The binder covered a surface of a MoaD/ThiS family protein from Candidatus Thiodiazotropha endoloripes where strands and neighboring loops presented aromatic, aliphatic and polar side chains. All structures and binding effects described here were computed, and none was measured.

Target sequence: MGYQRQASEHQNRSIKLFYFAWLANKTGKQSEEIELPQSVTTIAELLKLLSMRRPEIAPVFDEALLRPIVNKQFAELFTHLDHGDEVALVPNQPTPPATADI

Starting binder, a 74-residue minibinder: SEEEIDKMSLKELLELVEEMKKDPKFKELYKYIMDFYNQFSKMYGEGAEKDPRFRKLFEEILKMFLKAFLRENQ

This is the structural model for those sequences.
């Protein structure tokens, strides 16, 4: 039935997430589709989710290292995410800093 | 300087990138910029270079990369 685990709000929010430059190498993906948990509504919360899902590379999802783009516009950490959004994570420098070198 | 980079037009930025191509010490930065452009334009789709929104995004990202490079090499 529809209430298998989580109840309530709009389910099935998914985004297409693009990893640019050295971030693609660290994640092993150029893009993926992610279904957002109900608790993840902003870019900041998305980065935390990614850190928690991939703890071996968590430092690469540092908000100080990445410039988010949502639907072809620069976004902020507080930008809300909705179903169908295209999210690009662009490193703000050409090479990974030592803190992200894993 | 970073202030000078912030004032550059996309045309001026692209001319700077072409000069970097000629200098071996900028070889990796040049490659990084070109790889980013290729990936970013594929995400954006056909007609990207003619779209003012794509060009504005790319301009800002170039400025970000160049400023980061200056910080690392000053």
């Amino acid at each position: 039935m529809g209430y298998q685990r989580q109840a309530s709000e709009h389910q099935n929010r998914s985004i297409k997430l693009f990893y640019f430059a050295w971030l693609a190498n660290k994640t092993g993906k150029q893009s993926e589709e992610i279904e957002l948990p109900q608790s993840v509504t902003t870019i900041a919360e998305l980065l935390k989710l990614l850190s928690m899902r991939r703890p071996e590379i968590a430092p690469v999802f540092d908000e100080a290292l990445l410039r988010p783009i949502v639907n072809k516009q620069f976004a902020e950490l507080f930008t809300h995410l909705d179903h169908g959004d295209e999210v690009a994570l662009v490193p703000n420098q050409p090479t990974p800093p030592a803190t992200a070198d894993i | 300087s970073e202030e000078e980079i912030d004032k550059m037009s996309l045309k001026e930025l692209l001319e700077l990138v072409e000069e970097m191509k000629k200098d071996p010490k900028f070889k990796e930065l040049y490659k990084y910029i070109m790889d980013f452009y290729n990936q970013f334009s594929k995400m954006y789709g056909e007609g990207a270079e003619k779209d003012p929104r794509f060009r504005k995004l790319f301009e800002e990202i170039l400025k970000m990369f160049l400023k980061a490079f200056l910080r690392e090499n000053q």

Helix 3 of the binder carried Leu29, Tyr32, Phe36, Gln39, Phe40, Met43 and Tyr44 along a path from target Pro94, past Phe20, to Lys72. Helix 4 set Leu57, Glu60 and Ile61 against target Phe74, and Met64, Phe65 and Ala68 against the loop bearing target Asn92 and Gln93. The starting design was the initial running best, and each round made its changes to the running best of the time.

In round 1, the Leu29Glu/Glu72Ser variant was built, and it was predicted to be the weaker binder. Leu29 had rested on target Pro94 and Glu72 had grazed target Gln93 and Thr95, whereas neither replacement held a steady contact. Binder Phe69 reached target Pro94, and Phe65 left target Gln93. Losing the cover at position 29 may have mattered, but the two changes were not separated, and both were discarded.

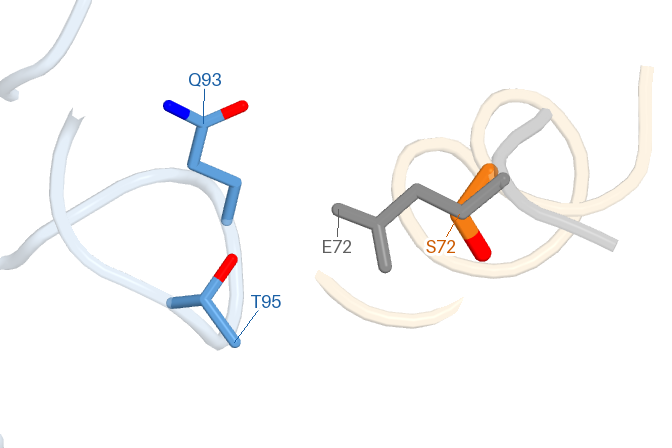
Glu72Ser is shown near target Gln93 and Thr95, with the old side chain gray, the new one orange and target residues blue. Only one of the repeated predictions is pictured each time, with dashes for its possible hydrogen bonds; only those that persist from model to model count as bonds in the text.

According to the prediction, the Leu29Gln/Tyr44His/Glu60Lys/Met64Gln variant of round 2 bound the target far worse than the running best. The original residues had met target Pro94, Lys72, Phe74 and the Arg67/Asn92 pair, respectively. The variant could not be placed reliably on the target, so its contacts were unknown and no single change could be blamed.

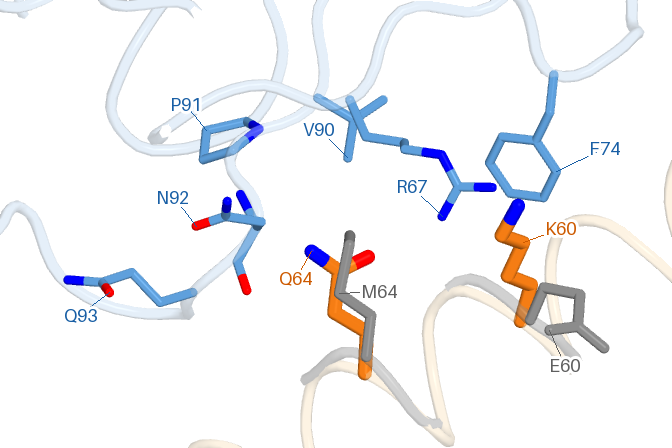
Met64Gln and Glu60Lys are shown with target Arg67, Phe74 and Val90 through Gln93, with the variant laid onto the earlier design's pose.

Round 3 introduced Tyr44Phe, and predicted binding improved greatly. Both rings, at the end of helix 3, lay against target Lys72, so the contacts alone did not explain the gain. A lysine offers a run of methylene groups that suits a nonpolar ring, and the tyrosine hydroxyl may have been costly to shield from water there. This variant became the running best.

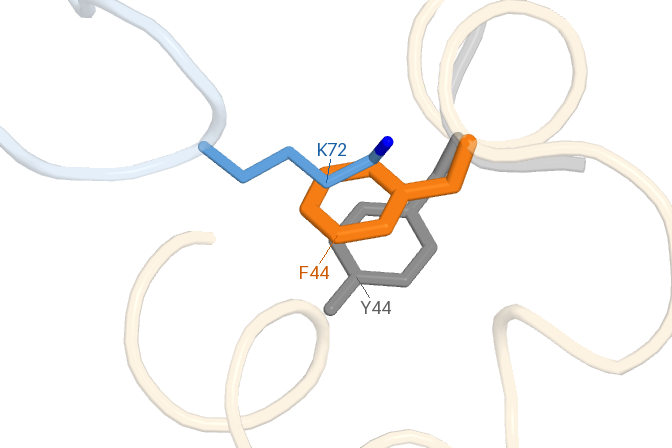
Tyr44Phe is shown beside target Lys72.

In round 4, modeling suggested that, upon Phe44Ser, the binder lost much of its affinity for the target. Where the ring had lain along target Lys72, the short, polar serine made only glancing contact. The site appeared to need a substantial nonpolar surface, and Phe44 was kept.

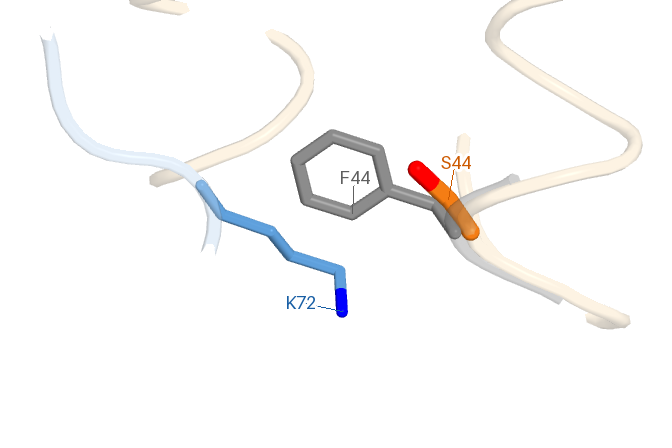
Phe44Ser is shown next to target Lys72.

The Gln39Met variant, built in round 5, was predicted to be much the weaker binder. In the starting design, Gln39 of helix 3 had touched target Phe20 and formed a hydrogen bond to the backbone of target Tyr19. Methionine contacted target Phe18 and Phe20 but had no amide for that bond, and neighboring binder Met43 lost target Phe20 and Ala88. The added nonpolar contact apparently did not repay these losses, and Gln39 stayed.

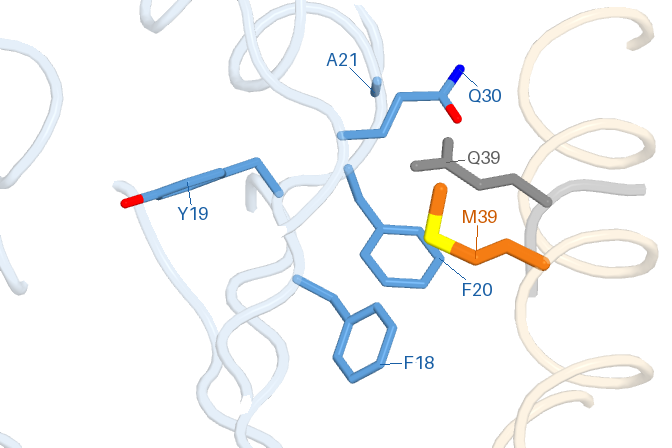
Gln39Met is shown with target Phe18, Tyr19, Phe20, Ala21 and Gln30.

According to the prediction, the Phe65Tyr/Ala68Tyr variant of round 6 bound better than the running best. In helix 4, Phe65 had by then been resting on target Val90. Tyr65 instead lay along target Asn92, Gln93 and Pro94 and formed a hydrogen bond to the backbone of Pro91. Tyr68 kept the alanine's contact with target Gln93 and extended to Pro94. Binder Arg53 also gained target Lys72, and Ile61 gained target Val90. Tyrosine plausibly suited this loop by offering a ring for proline and a hydroxyl for exposed backbone. Both changes were carried forward, their separate shares unknown.

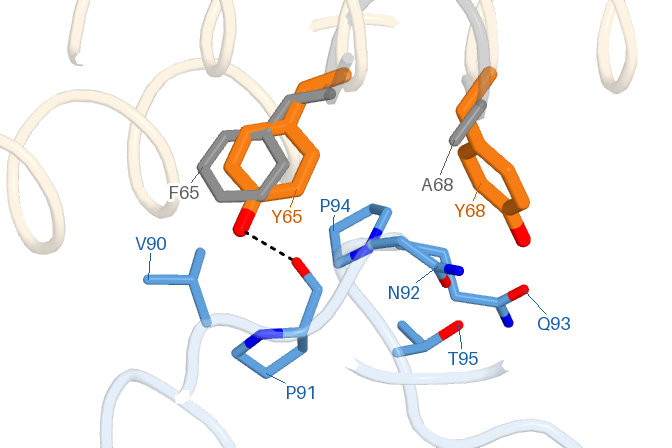
Phe65Tyr and Ala68Tyr are shown against target Val90 through Thr95.

With Met43Arg and Met64Asp in round 7, predicted binding deteriorated sharply. Arg43 retained target Phe18 and Phe20, gave up Ala88 and formed a salt bridge with Glu86. Asp64 retained target Asn92 and formed a salt bridge with Arg67. Binder Tyr32 traded target Ala21 for Thr95, to which Tyr68 also made a hydrogen bond. The new ion pairs may not have covered the cost of drawing charges out of water, and both methionines were kept.

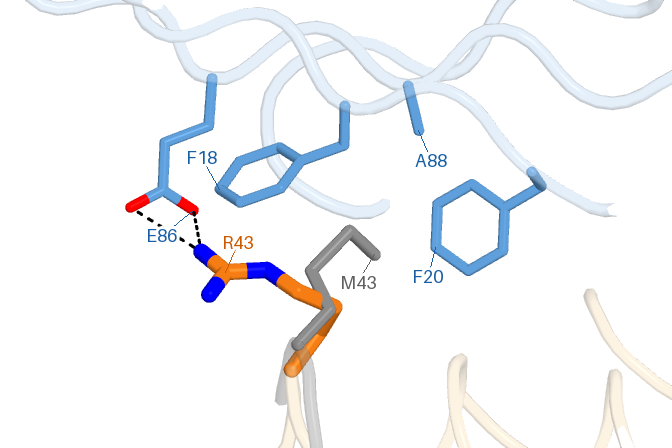
Met43Arg is shown with target Phe18, Phe20, Glu86 and Ala88.

For round 8, modeling suggested that, upon Leu29Ile, Phe40Gln, Glu60Arg and Ile61Gln, the binder lost a great deal of affinity. Ile29 and Arg60 preserved their predecessors' contacts with target Pro94 and Phe74, respectively. However, Phe40 had covered target Phe20 and Ile69, while Gln40 only brushed Phe20. Ile61 had covered target Phe74 and Val90, while Gln61 only brushed Val90 and Pro91. Binder Tyr65 also lost its backbone hydrogen bond. Placing amides over hydrophobic surface was a likely cause, although not an isolated one, and the variant was dropped.

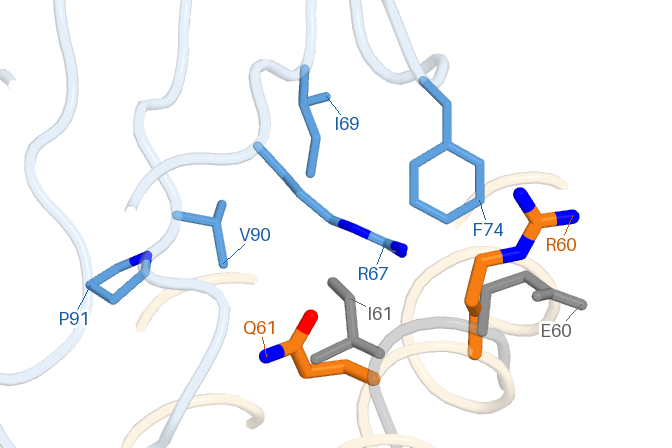
Ile61Gln and Glu60Arg are shown with target Arg67, Ile69, Phe74, Val90 and Pro91.

The Phe40Leu/Phe44Met/Ile61Trp/Met64Leu variant of round 9 was predicted to be by far the weaker binder. Leu40 held target Phe20 but no longer reached Ile69, and Met44 still met target Lys72. The bulky Trp61 made only marginal contact with target Phe74 and Val90, and Leu64 left target Asn92 for a faint contact with Arg67. All the replacements were hydrophobic, which suggested that shape mattered as well as nonpolar character. None was retained.

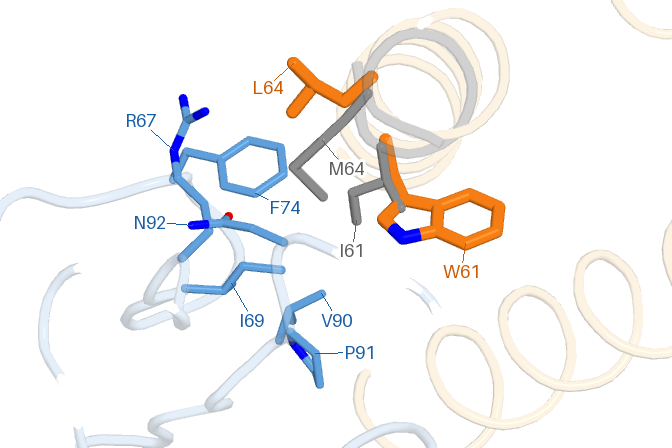
Ile61Trp and Met64Leu are shown with target Arg67, Ile69, Phe74 and Val90 through Asn92.

According to the prediction, the Phe36Tyr/Phe40Tyr/Met43Glu/Leu57Tyr variant of round 10 bound far worse than the running best. Phe36, Phe40 and Met43 had surrounded target Phe20, while Leu57 had spanned target Ile69, Lys72, Gln73 and Phe74. No dependable arrangement of the complex emerged. Adding hydroxyls and a charge to this largely nonpolar face may have disrupted it, but there were no contacts to confirm this, and the running best stood.

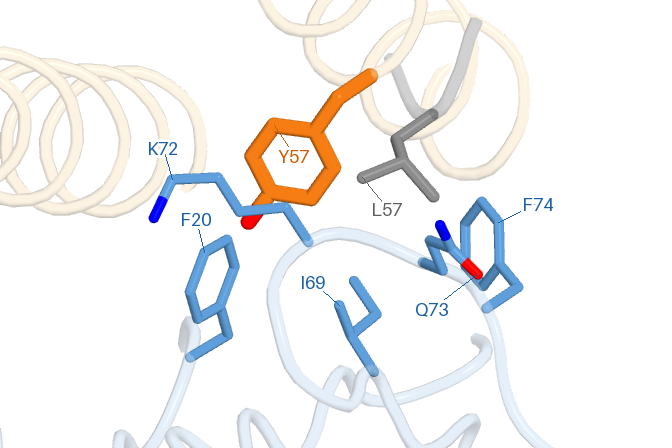
Leu57Tyr is shown with target Phe20, Ile69, Lys72, Gln73 and Phe74.

Round 11 combined Leu29Tyr, Tyr32Leu, Leu57His and Tyr65Ser, and predicted binding deteriorated greatly. Tyr29 stayed on target Pro94, as did Leu32, which exchanged target Ala21 for Gln93. His57 formed a hydrogen bond to the backbone of target Phe74 but relinquished Ile69 and Lys72. Ser65 kept none of the tyrosine's contacts with the target loop. The losses at positions 57 and 65 plausibly outweighed the new bond, and the changes were set aside.

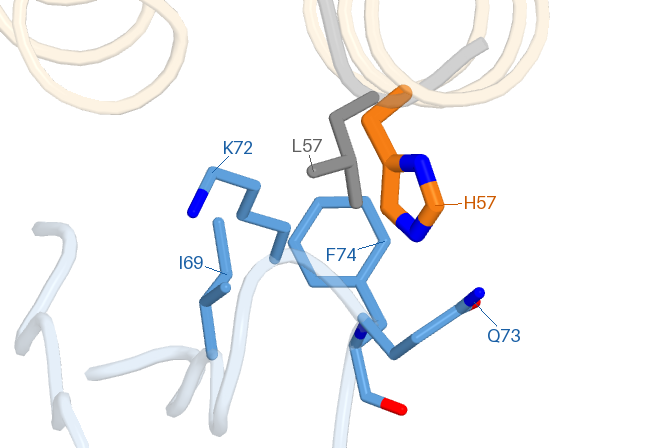
Leu57His is shown with target Ile69, Lys72, Gln73 and Phe74.

In round 12, modeling suggested that, upon Arg53Lys, the binder lost affinity. Arg53 of helix 4 had lain against target Lys72 despite their like charges, whereas Lys53 only skimmed target Lys72 and Gln73. Because the charge was conserved, the difference probably came from arginine's longer reach and flat guanidinium group. Arg53 remained.

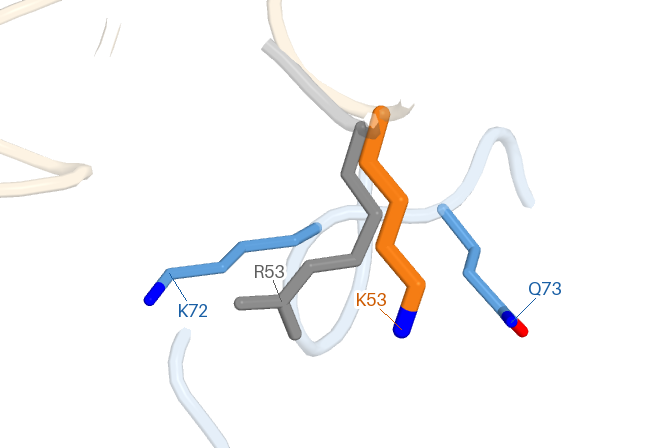
Arg53Lys is shown near target Lys72 and Gln73.

The Tyr32Asp/Leu57Ile/Glu60Lys/Tyr68Ile variant was built in round 13 and was predicted to be the weaker binder. Asp32 kept target Pro94 but lost Ala21, and Ile57 kept target Ile69, Lys72 and Phe74 but lost Gln73. Lys60 still met target Phe74, and Ile68 still met target Gln93 and Pro94. These small differences did not single out a cause, and the running best was unchanged.

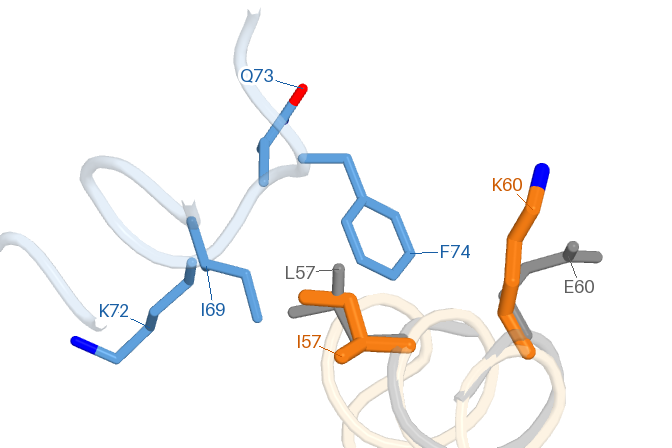
Leu57Ile and Glu60Lys are shown with target Ile69, Lys72, Gln73 and Phe74.

According to the prediction, the Leu29Met/Gln39Leu/Phe44Leu/Leu57Asp variant of round 14 bound far worse than the running best. The original residues had touched target Pro94, Phe20, Lys72 and the patch around Ile69 and Phe74, respectively, but the variant's position on the target was too uncertain to interpret. Removing the amide at 39 and the ring at 44 echoed earlier losses, and a carboxylate may have been ill suited to position 57. The variant was discarded.

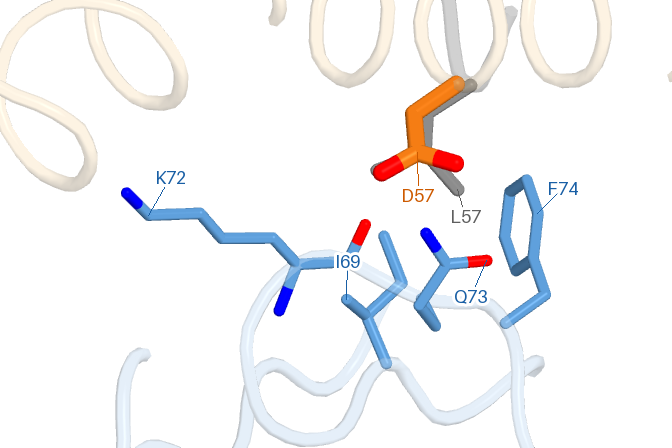
Leu57Asp is shown with target Ile69, Lys72, Gln73 and Phe74.

Round 15 tested Phe44Met alone, and predicted binding deteriorated steeply. Methionine still lay against target Lys72, so the contacts did not account for the decline. Taken with the tyrosine and serine results, it suggested a preference for a rigid, wholly nonpolar ring. This change could by itself have explained much of round 9, and Phe44 was again retained.

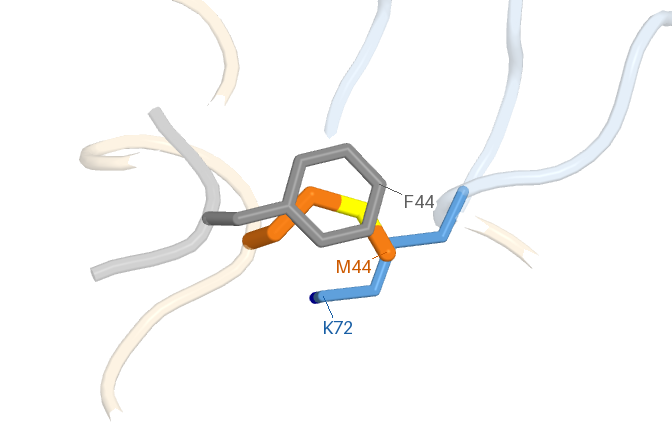
Phe44Met is shown against target Lys72.

In round 16, modeling suggested that, upon Leu29Asn, Tyr32Gln, Phe36Ile and Arg55Gln, the binder gained affinity. Asn29 kept the contact with target Pro94, showing that this position need not be hydrophobic. Gln32 preserved the contacts with target Ala21 and Pro94, reached Trp22 and formed a hydrogen bond to its backbone. Ile36 stayed on target Phe20 and exchanged Val90 for Ala21, while position 55 had no lasting target contact before or after. Binder Tyr65 gained a hydrogen bond to the backbone of target Gln93, and Met43 lost target Phe20. The added backbone bonds offered a plausible explanation, although no change was isolated. All four were carried forward.

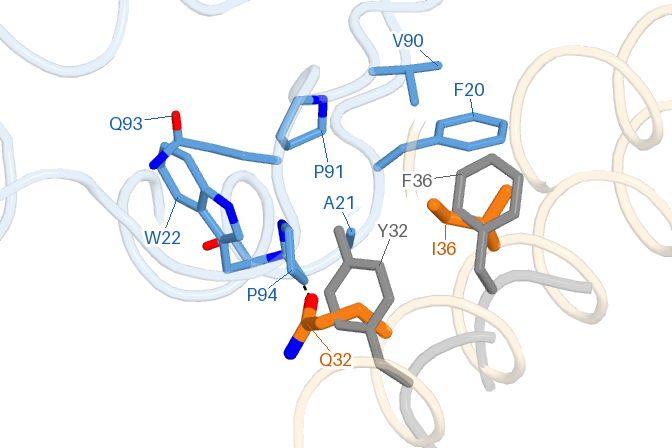
Tyr32Gln and Phe36Ile are shown with target Phe20, Ala21, Trp22, Val90, Pro91, Gln93 and Pro94.

The round 16 variant was the best design overall, with a confidently modeled interface and far better predicted binding than the start. It carried Leu29Asn, Tyr32Gln, Phe36Ile, Tyr44Phe, Arg55Gln, Phe65Tyr and Ala68Tyr.

Final sequence: SEEEIDKMSLKELLELVEEMKKDPKFKENYKQIMDIYNQFSKMFGEGAEKDPRFQKLFEEILKMYLKYFLRENQ

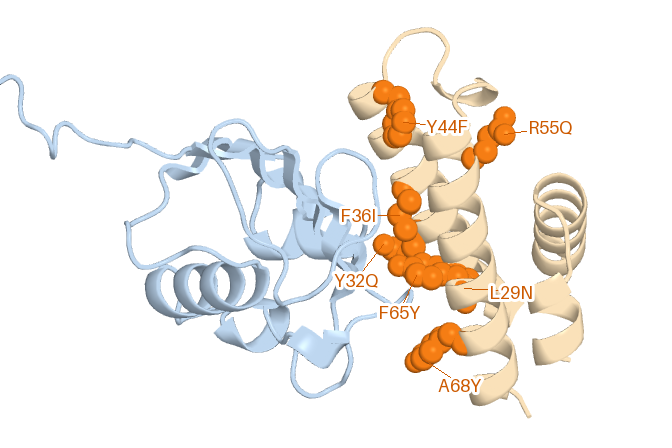
The whole final complex is shown with the target pale blue, the binder pale orange and the side chains that differ from the start as orange spheres.

Overall, the predictions favored a closely fitted nonpolar center bordered by hydrogen bonds to the target's backbone. Single changes gave the clearest evidence, supporting binder Phe44 and Arg53 against target Lys72 and binder Gln39 beside the backbone of target Tyr19. Combined changes supported binder Ile36 and Phe40 over target Phe20, Met43 on target Phe18, Leu57 between target Ile69 and Phe74, and Ile61 on target Val90. They also favored binder Tyr65 and Tyr68 along the target loop from Pro91 to Pro94, and binder Gln32 at the backbone of target Trp22.

The predictions disfavored a hydroxyl-bearing, small or flexible side chain at position 44, loss of the amide at 39, and lysine at 53. Less certainly, they argued against polar replacements at 40, 57 and 61, tryptophan at 61, a small residue at 65, and trading the methionines at 43 and 64 for charged residues, even when salt bridges formed.